# Fitting a minibinder to a helical face of a 3'-5' exoribonuclease

An exposed hydrophobic patch edged with charges poses a double problem: a binder has to cover the nonpolar surface closely without stranding the polar groups around it. Here the patch belonged to a 3'-5' exoribonuclease from Oxalobacteraceae, possibly one domain of the protein, and the binder was a 78-residue miniprotein. The structures and every verdict on binding came from computational predictions of the interface, not from measurement.

Target sequence: MEEKTRMKIFIDTEYTNLHAPGLISIGLVAETGEEAYFEVEYDANECSEFVRAVVVPLLGHEPNAIVQKHSLAALLRTWLEIVRPRRQDITICFDSQTDWDLLIVALNYQVPPWVEPRNVCYEIGDLLYQDFFAREGLPEHHALYDARANAYAFRERIAPIEVIGSERD

Starting binder: MYTYRIKMKSSDLLLALLAILLVKRLQDKMGNFEMKADFLTTEAVLKGVTEEDGEEVIRRVREEFPDVEVEIEVEEED

Here is the predicted structure of the unmutated complex.
């Protein structure tokens, strides 16, 4: 019998502003390679100048990803069930608490019991994150591309060799 | 062994994803092939599947999701 491990899914969101964020889009990237991306209706009057200049121009290029707000919870739950390995639980990895908070809202506060959050901001290397965009030629501030960058740049901490067997080996 | 590429077309994205979930459930029960899903294109790719099993998956999807249009591409593996 193998010891249970949790599958990681990296997420990112784009939202209207920092003060009272309204969800614009969410990207999800499973460590097994599956991806999802959704855009929802949002109040343009709530968008910051940055969001209007940088985020909004990147929206609308995938018409099939534009979904109704009331459908989003079912779509998210269905996707999580599709990618969930049999007998495994899921860890949702995010680099900002706002991403997790918006996912909870998007799920209508009904998070599956086999899903847990993990803030990984200190495990995402800034240089690797920048390297992803340089290599791929993609713009930053798209929820799917940013989620891919998180997955690419994530490095789980591992114990140094001499720590496990002896503090001084 | 074959690769089946099964594209789920629907004006209702949720129906397309539910059809993909059915494929996932069938893969869990039937056992011995790999599946990957692409949710931007709503495609399920089955690898290492027998023709019998691949055709059974298609039959079940068409039966249970008659309003989802299914496009299929099959390639024989080495």
């Amino acid at each position: 019998m193998e010891e249970k491990t949790r599958m990681k899914i990296f997420i990112d969101t784009e939202y209207t502003n920092l003060h009272a964020p309204g969800l614009i889009s969410i990207g999800l990237v499973a460590e097994t390679g599956e991806e999802a991306y959704f855009e929802v209706e949002y109040d343009a009057n709530e968008c910051s100048e940055f969001v209007r200049a940088v985020v909004v121009p990147l929206l609308g290029h995938e018409p099939n990803a534009i979904v109704q707000k009331h459908s989003l919870a079912a779509l998210l739950r269905t996707w999580l069930e599709i990618v969930r390995p049999r007998r495994q639980d899921i860890t949702i990895c995010f680099d900002s608490q706002t991403d997790w908070d918006l996912l909870i809202v998007a799920l209508n506060y009904q998070v599956p019991p086999w899903v847990e959050p993990r803030n990984v901001c200190y495990e995402i290397g800034d240089l690797l994150y920048q390297d992803f965009f340089a290599r791929e030629g993609l713009p930053e501030h798209h929820a799917l591309y940013d989620a891919r960058a998180n997955a690419y740049a994530f490095r789980e901490r591992i114990a140094p060799i001499e720590v496990i067997g002896s503090e001084r080996d | 062994m074959y690769t089946y590429r099964i594209k789920m077309k629907s004006s209702d994205l949720l129906l397309a994803l539910l059809a993909i979930l059915l494929v996932k459930r069938l893969q869990d029960k039937m056992g011995n092939f790999e599946m990957k899903a692409d949710f931007l294109t709503t495609e399920a790719v089955l690898k290492g599947v027998t023709e019998e099993d691949g055709e059974e998956v298609i039959r079940r999807v068409r039966e249970e999701f008659p309003d989802v249009e299914v496009e299929i591409e099959v390639e024989e593996e080495d």

The binder's first helix lay along a target helix. Its Leu13, Leu14 and Leu17 gathered around target Leu75, with Leu13 also reaching Phe38 on a neighboring strand. Farther along, binder Ile20, Leu21 and Lys24 met target Ile82. Lys24 also hydrogen-bonded to the backbone of target Arg84, and binder Arg25 formed a salt bridge with target Glu81. From a loop, binder Phe39 covered target Glu35, Ala36, Trp79, Ile82 and Val83.

Each trial was compared with the baseline, the best design up to that point.

## 1. F39Y and L40K

With the loop substitutions F39Y and L40K, the design ranked about the same, and neither was kept. Binder Tyr39 lay against target Ala36 and Tyr37, giving up Glu35, Trp79, Ile82 and Val83, while position 40 stayed peripheral. Binder Lys24 gained a hydrogen bond to the backbone of target Ile82, which may have offset the lost packing.

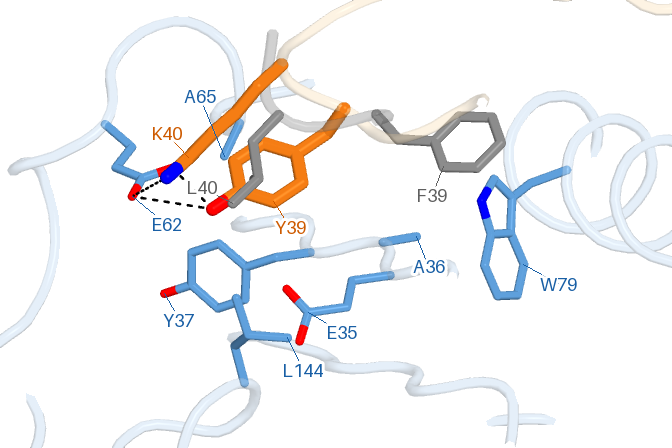
F39Y and L40K near target Ala36, Tyr37 and Trp79, with old side chains gray, new ones orange and target residues blue. Only one of the repeated predictions is pictured each time, with dashes for its possible hydrogen bonds; the text follows the consensus of the predictions, so the two can differ.

## 2. A16E, L17I and D28E

A16E, L17I and D28E, all in the first helix, ranked far worse. Binder Ile17 kept target Leu75 and added Thr78, position 16 stayed off the interface, and position 28 still only grazed target Arg86. Binder Phe39 lost target Glu35, but these small changes hardly explained the drop. The β-branched isoleucine may have suited the helix poorly.

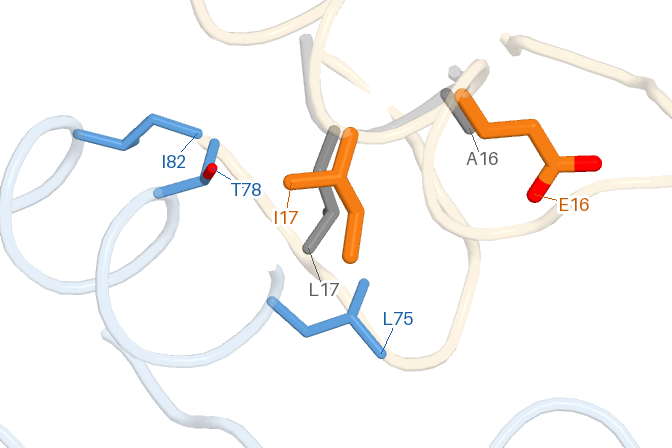
L17I and A16E, with target Leu75, Thr78 and Ile82.

## 3. L17Q and F39I

Combining L17Q with F39I ranked far worse, and the binder could not be placed with confidence. Glutamine put a polar amide where leucine had covered target Leu75, and isoleucine removed the loop's broad aromatic ring. Either could have been responsible.

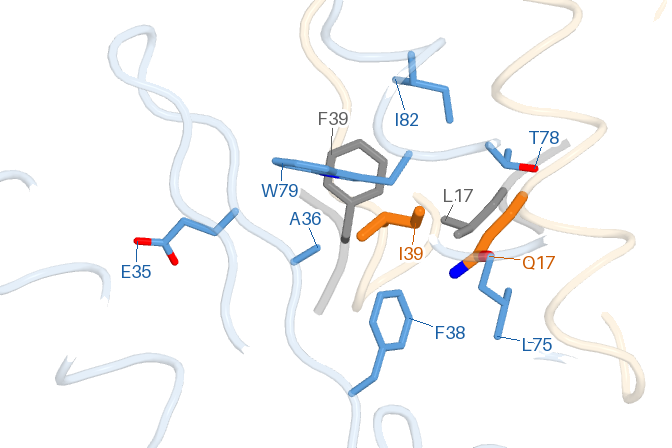
F39I and L17Q, with target Phe38, Leu75, Trp79 and Ile82.

## 4. A16K and M35F

A16K in the first helix and M35F in the second strand ranked better and became the baseline. Neither position touched the target steadily before or after, and binder Phe39 lost target Glu35, so the contacts left the gain unexplained. An effect on the binder's own fold was possible.

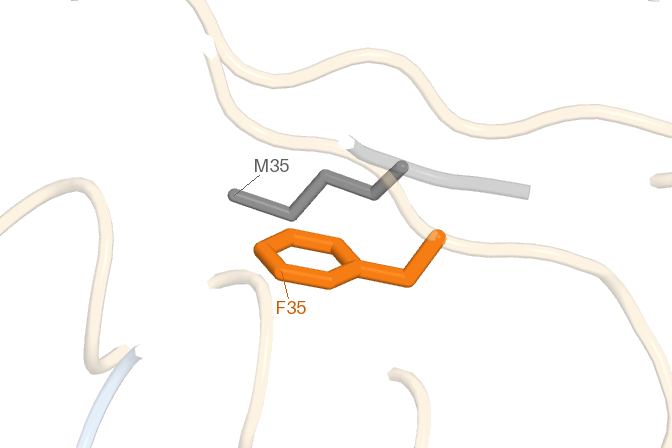
M35F, with no target residue close enough to be drawn.

## 5. L17M, L21I and A37S

The design carrying L17M, L21I and A37S ranked far worse. Binder Leu17, which in this baseline rested on target Ile82, became a methionine that also reached Leu75, Thr78 and Trp79. Binder Ile21 retained target Thr78, Glu81 and Ile82, and Ser37, on the second strand, remained marginal. Wider contact was evidently not enough, and the cause of the loss was unclear.

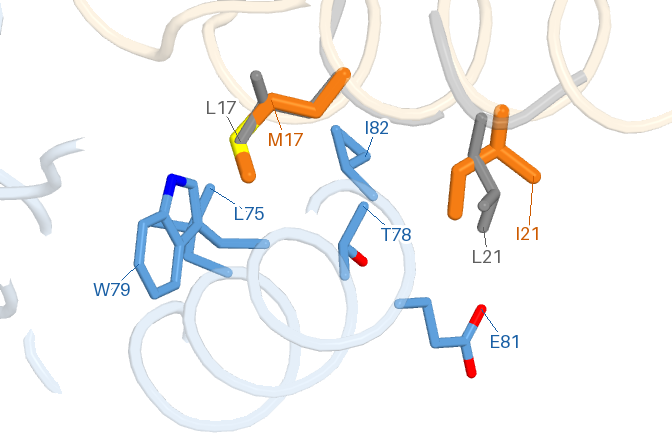
L17M and L21I, with target Leu75, Thr78, Trp79, Glu81 and Ile82.

## 6. L18E and L21V

L18E with L21V ranked far worse. Binder Glu18 gave up leucine's contact with target Thr78, and the shorter Val21 kept Thr78 and Glu81 but no longer reached Ile82. The binder shifted, and its Leu14 came off target Leu75. Thinning the helix's hydrophobic face probably unseated it.

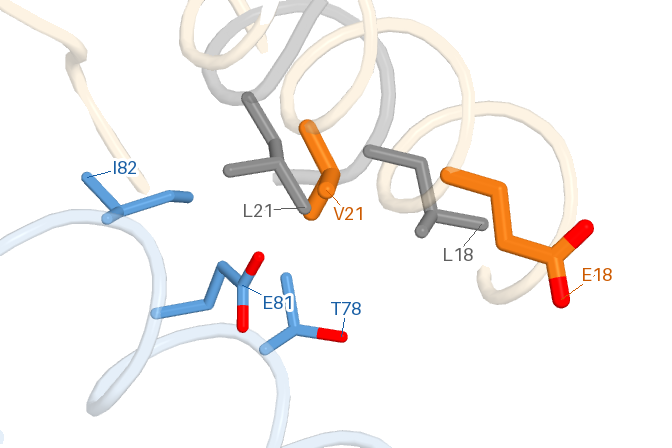
L21V and L18E, with target Thr78, Glu81 and Ile82.

## 7. L13W and I20M

The helix substitutions L13W and I20M ranked far worse. Binder Trp13 added target Phe38 and Asn64 to the Leu75 contact, but Met20 only brushed target Ile82, where isoleucine had sat firmly. The looser contact may have outweighed the extra coverage, or the indole may itself have fitted awkwardly.

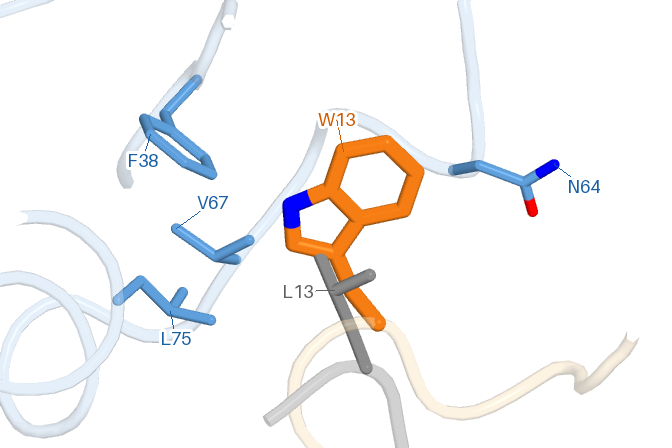
L13W, with target Phe38, Asn64, Val67 and Leu75.

## 8. M8F, R25K and V49I

Together, M8F, R25K and V49I ranked worse. Binder Lys25 kept arginine's charge but lost its salt bridge to target Glu81, perhaps because lysine has a shorter reach. That was the visible change, although the strand positions 8 and 49, both off the interface, could have acted through the fold.

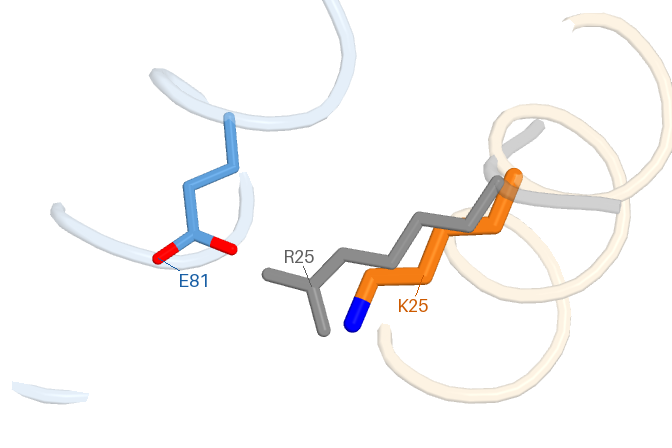
R25K, with target Glu81.

## 9. L13Q, L21A and D28T

After L13Q, L21A and D28T, the design ranked far worse and had no reliable binding mode. Binder Leu13 had covered target Leu75, and Leu21 had spanned Thr78, Glu81 and Ile82, whereas Asp28 had scarcely met the target. Making one leucine polar and truncating the other seemed the likelier cause.

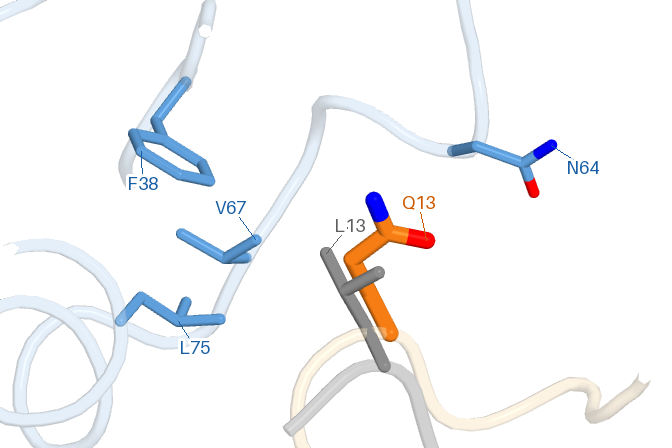
L13Q, with target Phe38, Asn64, Val67 and Leu75.

## 10. L13W, L17S and A37H

L13W, L17S and A37H ranked far worse, leaving the binder's placement uncertain. Serine removed most of the side chain that had met target Ile82 from position 17, while larger rings replaced binder Leu13, beside target Leu75, and Ala37, at the interface's edge. Lost packing and crowding were both plausible.

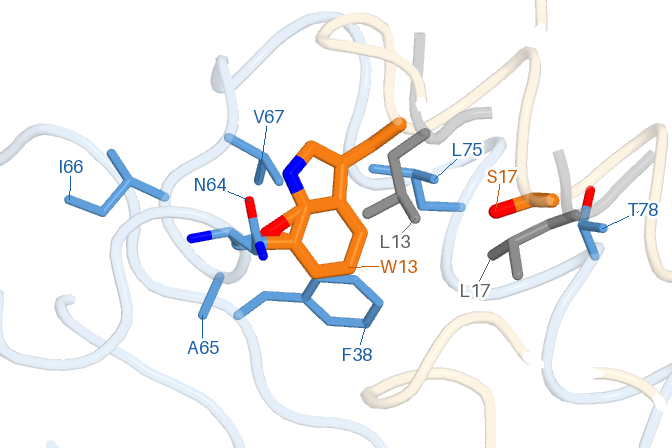
L13W and L17S, with target Phe38, Asn64, Leu75 and Thr78.

## 11. L17W and L40K

The pair L17W and L40K ranked better, and both substitutions were carried forward. Where binder Leu17 had met only target Ile82, Trp17 spanned Phe38, Leu75, Trp79 and Ile82. Binder Asp28 also gained a salt bridge to target Arg86. Lys40 made no steady contact, so the flat indole filling a hydrophobic hollow was the more natural explanation, though it was not tested alone.

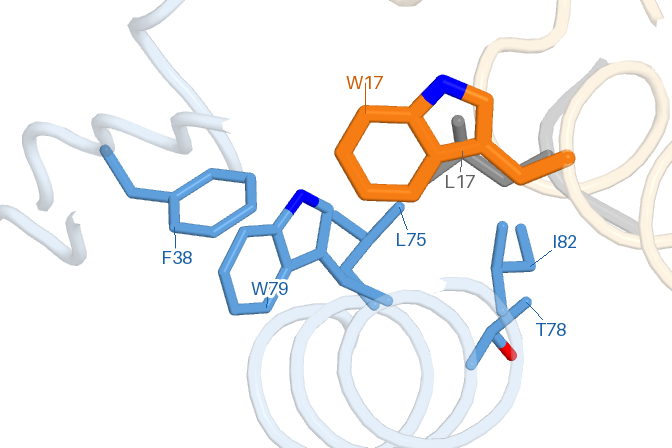
L17W, with target Phe38, Leu75, Thr78, Trp79 and Ile82.

## 12. W17V, L18S and D28Y

Introducing W17V, L18S and D28Y ranked far worse. Binder Val17 reached only target Thr78, abandoning the hollow, and Tyr28 leaned against target Arg86 with no salt bridge. Position 18 remained marginal, while binder Phe39 exchanged target Glu34 and Val83 for Phe38. Losing both the ring and the ion pair probably contributed.

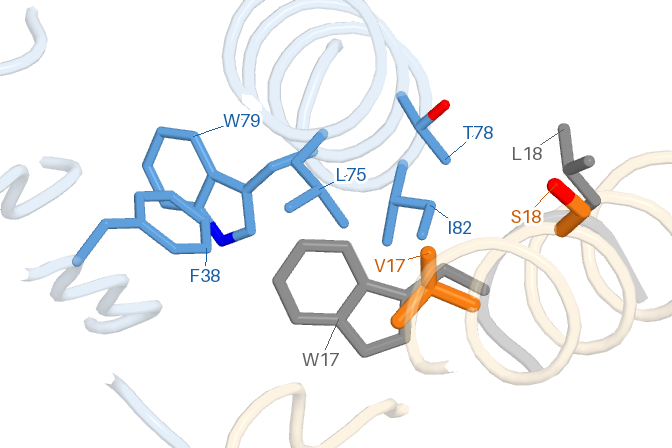
W17V and L18S, with target Phe38, Leu75, Thr78, Trp79 and Ile82.

## 13. D28E, K29E and F33V

D28E, K29E and F33V ranked better, giving a new baseline. In place of aspartate's salt bridge, binder Glu28 lay against target Arg86 and made a backbone hydrogen bond with it. Binder positions 29 and 33 stayed clear of the target. The longer side chain may have suited this rim, but D28E had also been in the far worse design of trial 2, so it could not be credited alone.

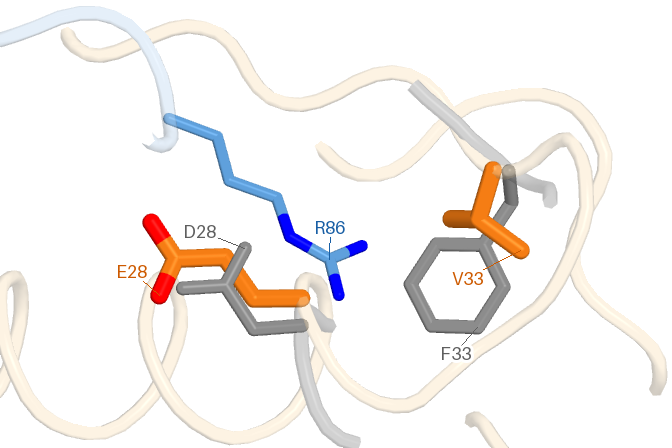
D28E and F33V, with target Arg86.

## 14. F35M and G54A

Reverting position 35 with F35M, alongside G54A in the second helix, ranked far worse. Binder Phe35 had by now come to rest on target Ile82, and methionine lost that contact. Binder Phe39 also lost target Glu34, Trp79 and Ile82, although Trp17 picked up Ile82. Phe35 may have braced the loop, but Ala54, away from the target, could also have disturbed the fold.

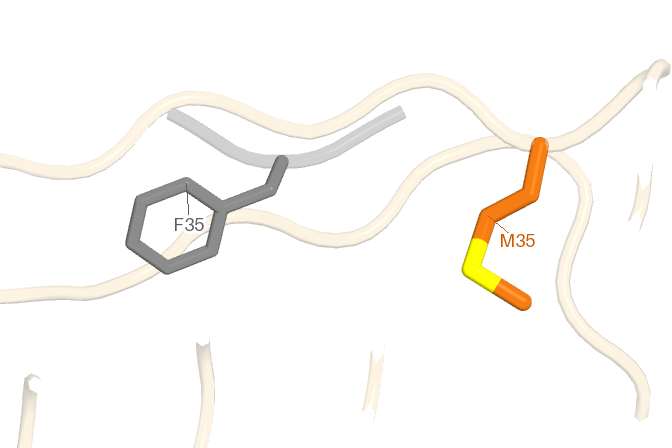
F35M, with the old binder laid onto the new pose and no target residue close enough to be drawn.

## 15. K24I and E28S

With K24I and E28S the design ranked far worse, and no convincing complex emerged. Binder Lys24 had hydrogen-bonded to the backbone of target Glu81, Ile82 and Arg84, where the target helix ended and carbonyls would be exposed. Isoleucine could not supply those bonds, and serine shortened the side chain that had met target Arg86. This suggested that the polar rim helped position the binder.

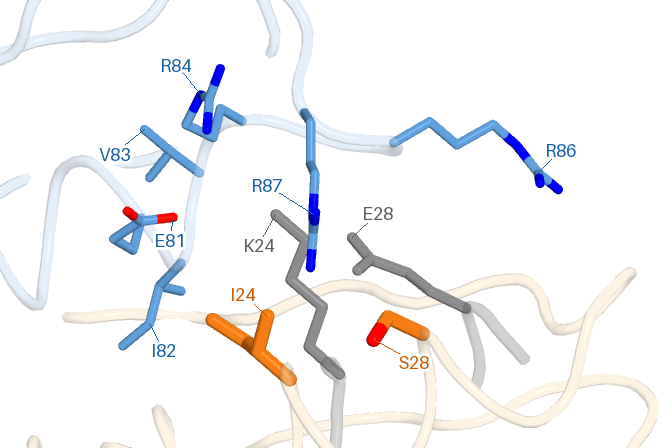
K24I and E28S, with target Glu81, Ile82, Arg84 and Arg86.

## 16. W17F and R25K

W17F with R25K ranked about the same, so the baseline stood. Binder Phe17 kept target Phe38, Leu75 and Trp79 and added Thr78, which binder Leu21 also gained. Lys25 again lost the salt bridge to target Glu81. The smaller ring apparently served, and the bridge was either dispensable here or offset by the new packing.

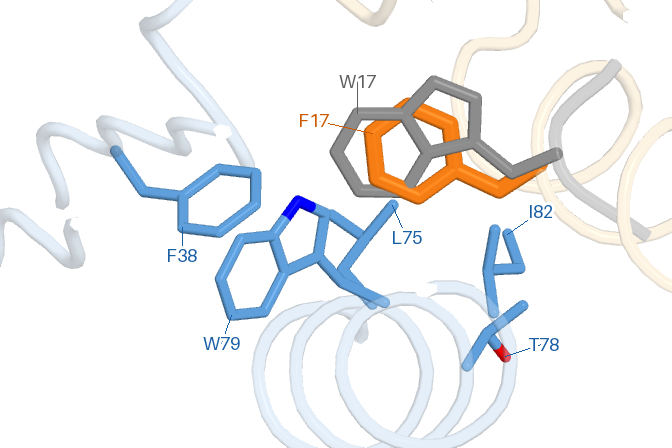
W17F, with target Phe38, Leu75, Thr78, Trp79 and Ile82.

## The best design and what the site favored

The best design came from trial 13. It carried A16K, L17W, D28E, K29E, F33V, M35F and L40K, ranked far better than the start, and had a confidently predicted interface.

Final binder: MYTYRIKMKSSDLLLKWLAILLVKRLQEEMGNVEFKADFKTTEAVLKGVTEEDGEEVIRRVREEFPDVEVEIEVEEED

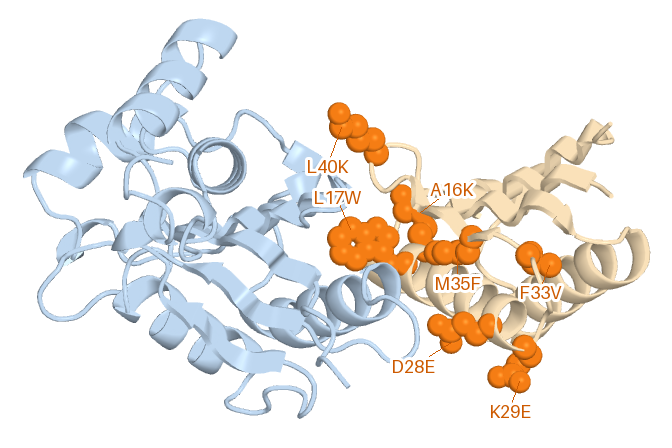
The final complex, with the target pale blue, the binder pale orange and the side chains that differ from the start as orange spheres.

The predictions favored an aromatic ring, tryptophan or phenylalanine, at binder position 17, facing target Phe38, Leu75 and Trp79. Around it they favored leucines at 13 and 14 over target Leu75, and Ile20, Leu21, Phe35 and Phe39 around target Ile82. At the rim, the preferred arrangement had binder Lys24 bonding to the target backbone, Glu28 against target Arg86 and, less decisively, Arg25 paired with target Glu81.

Because substitutions came in groups, the cautions were inferences too. The predictions disfavored designs with small, polar or β-branched residues at binder position 17, shorter or branched replacements for Leu21, or tryptophan or glutamine at 13. They also went against giving up the side chains of Lys24 and Glu28, which tied the binder to the polar edge of the patch.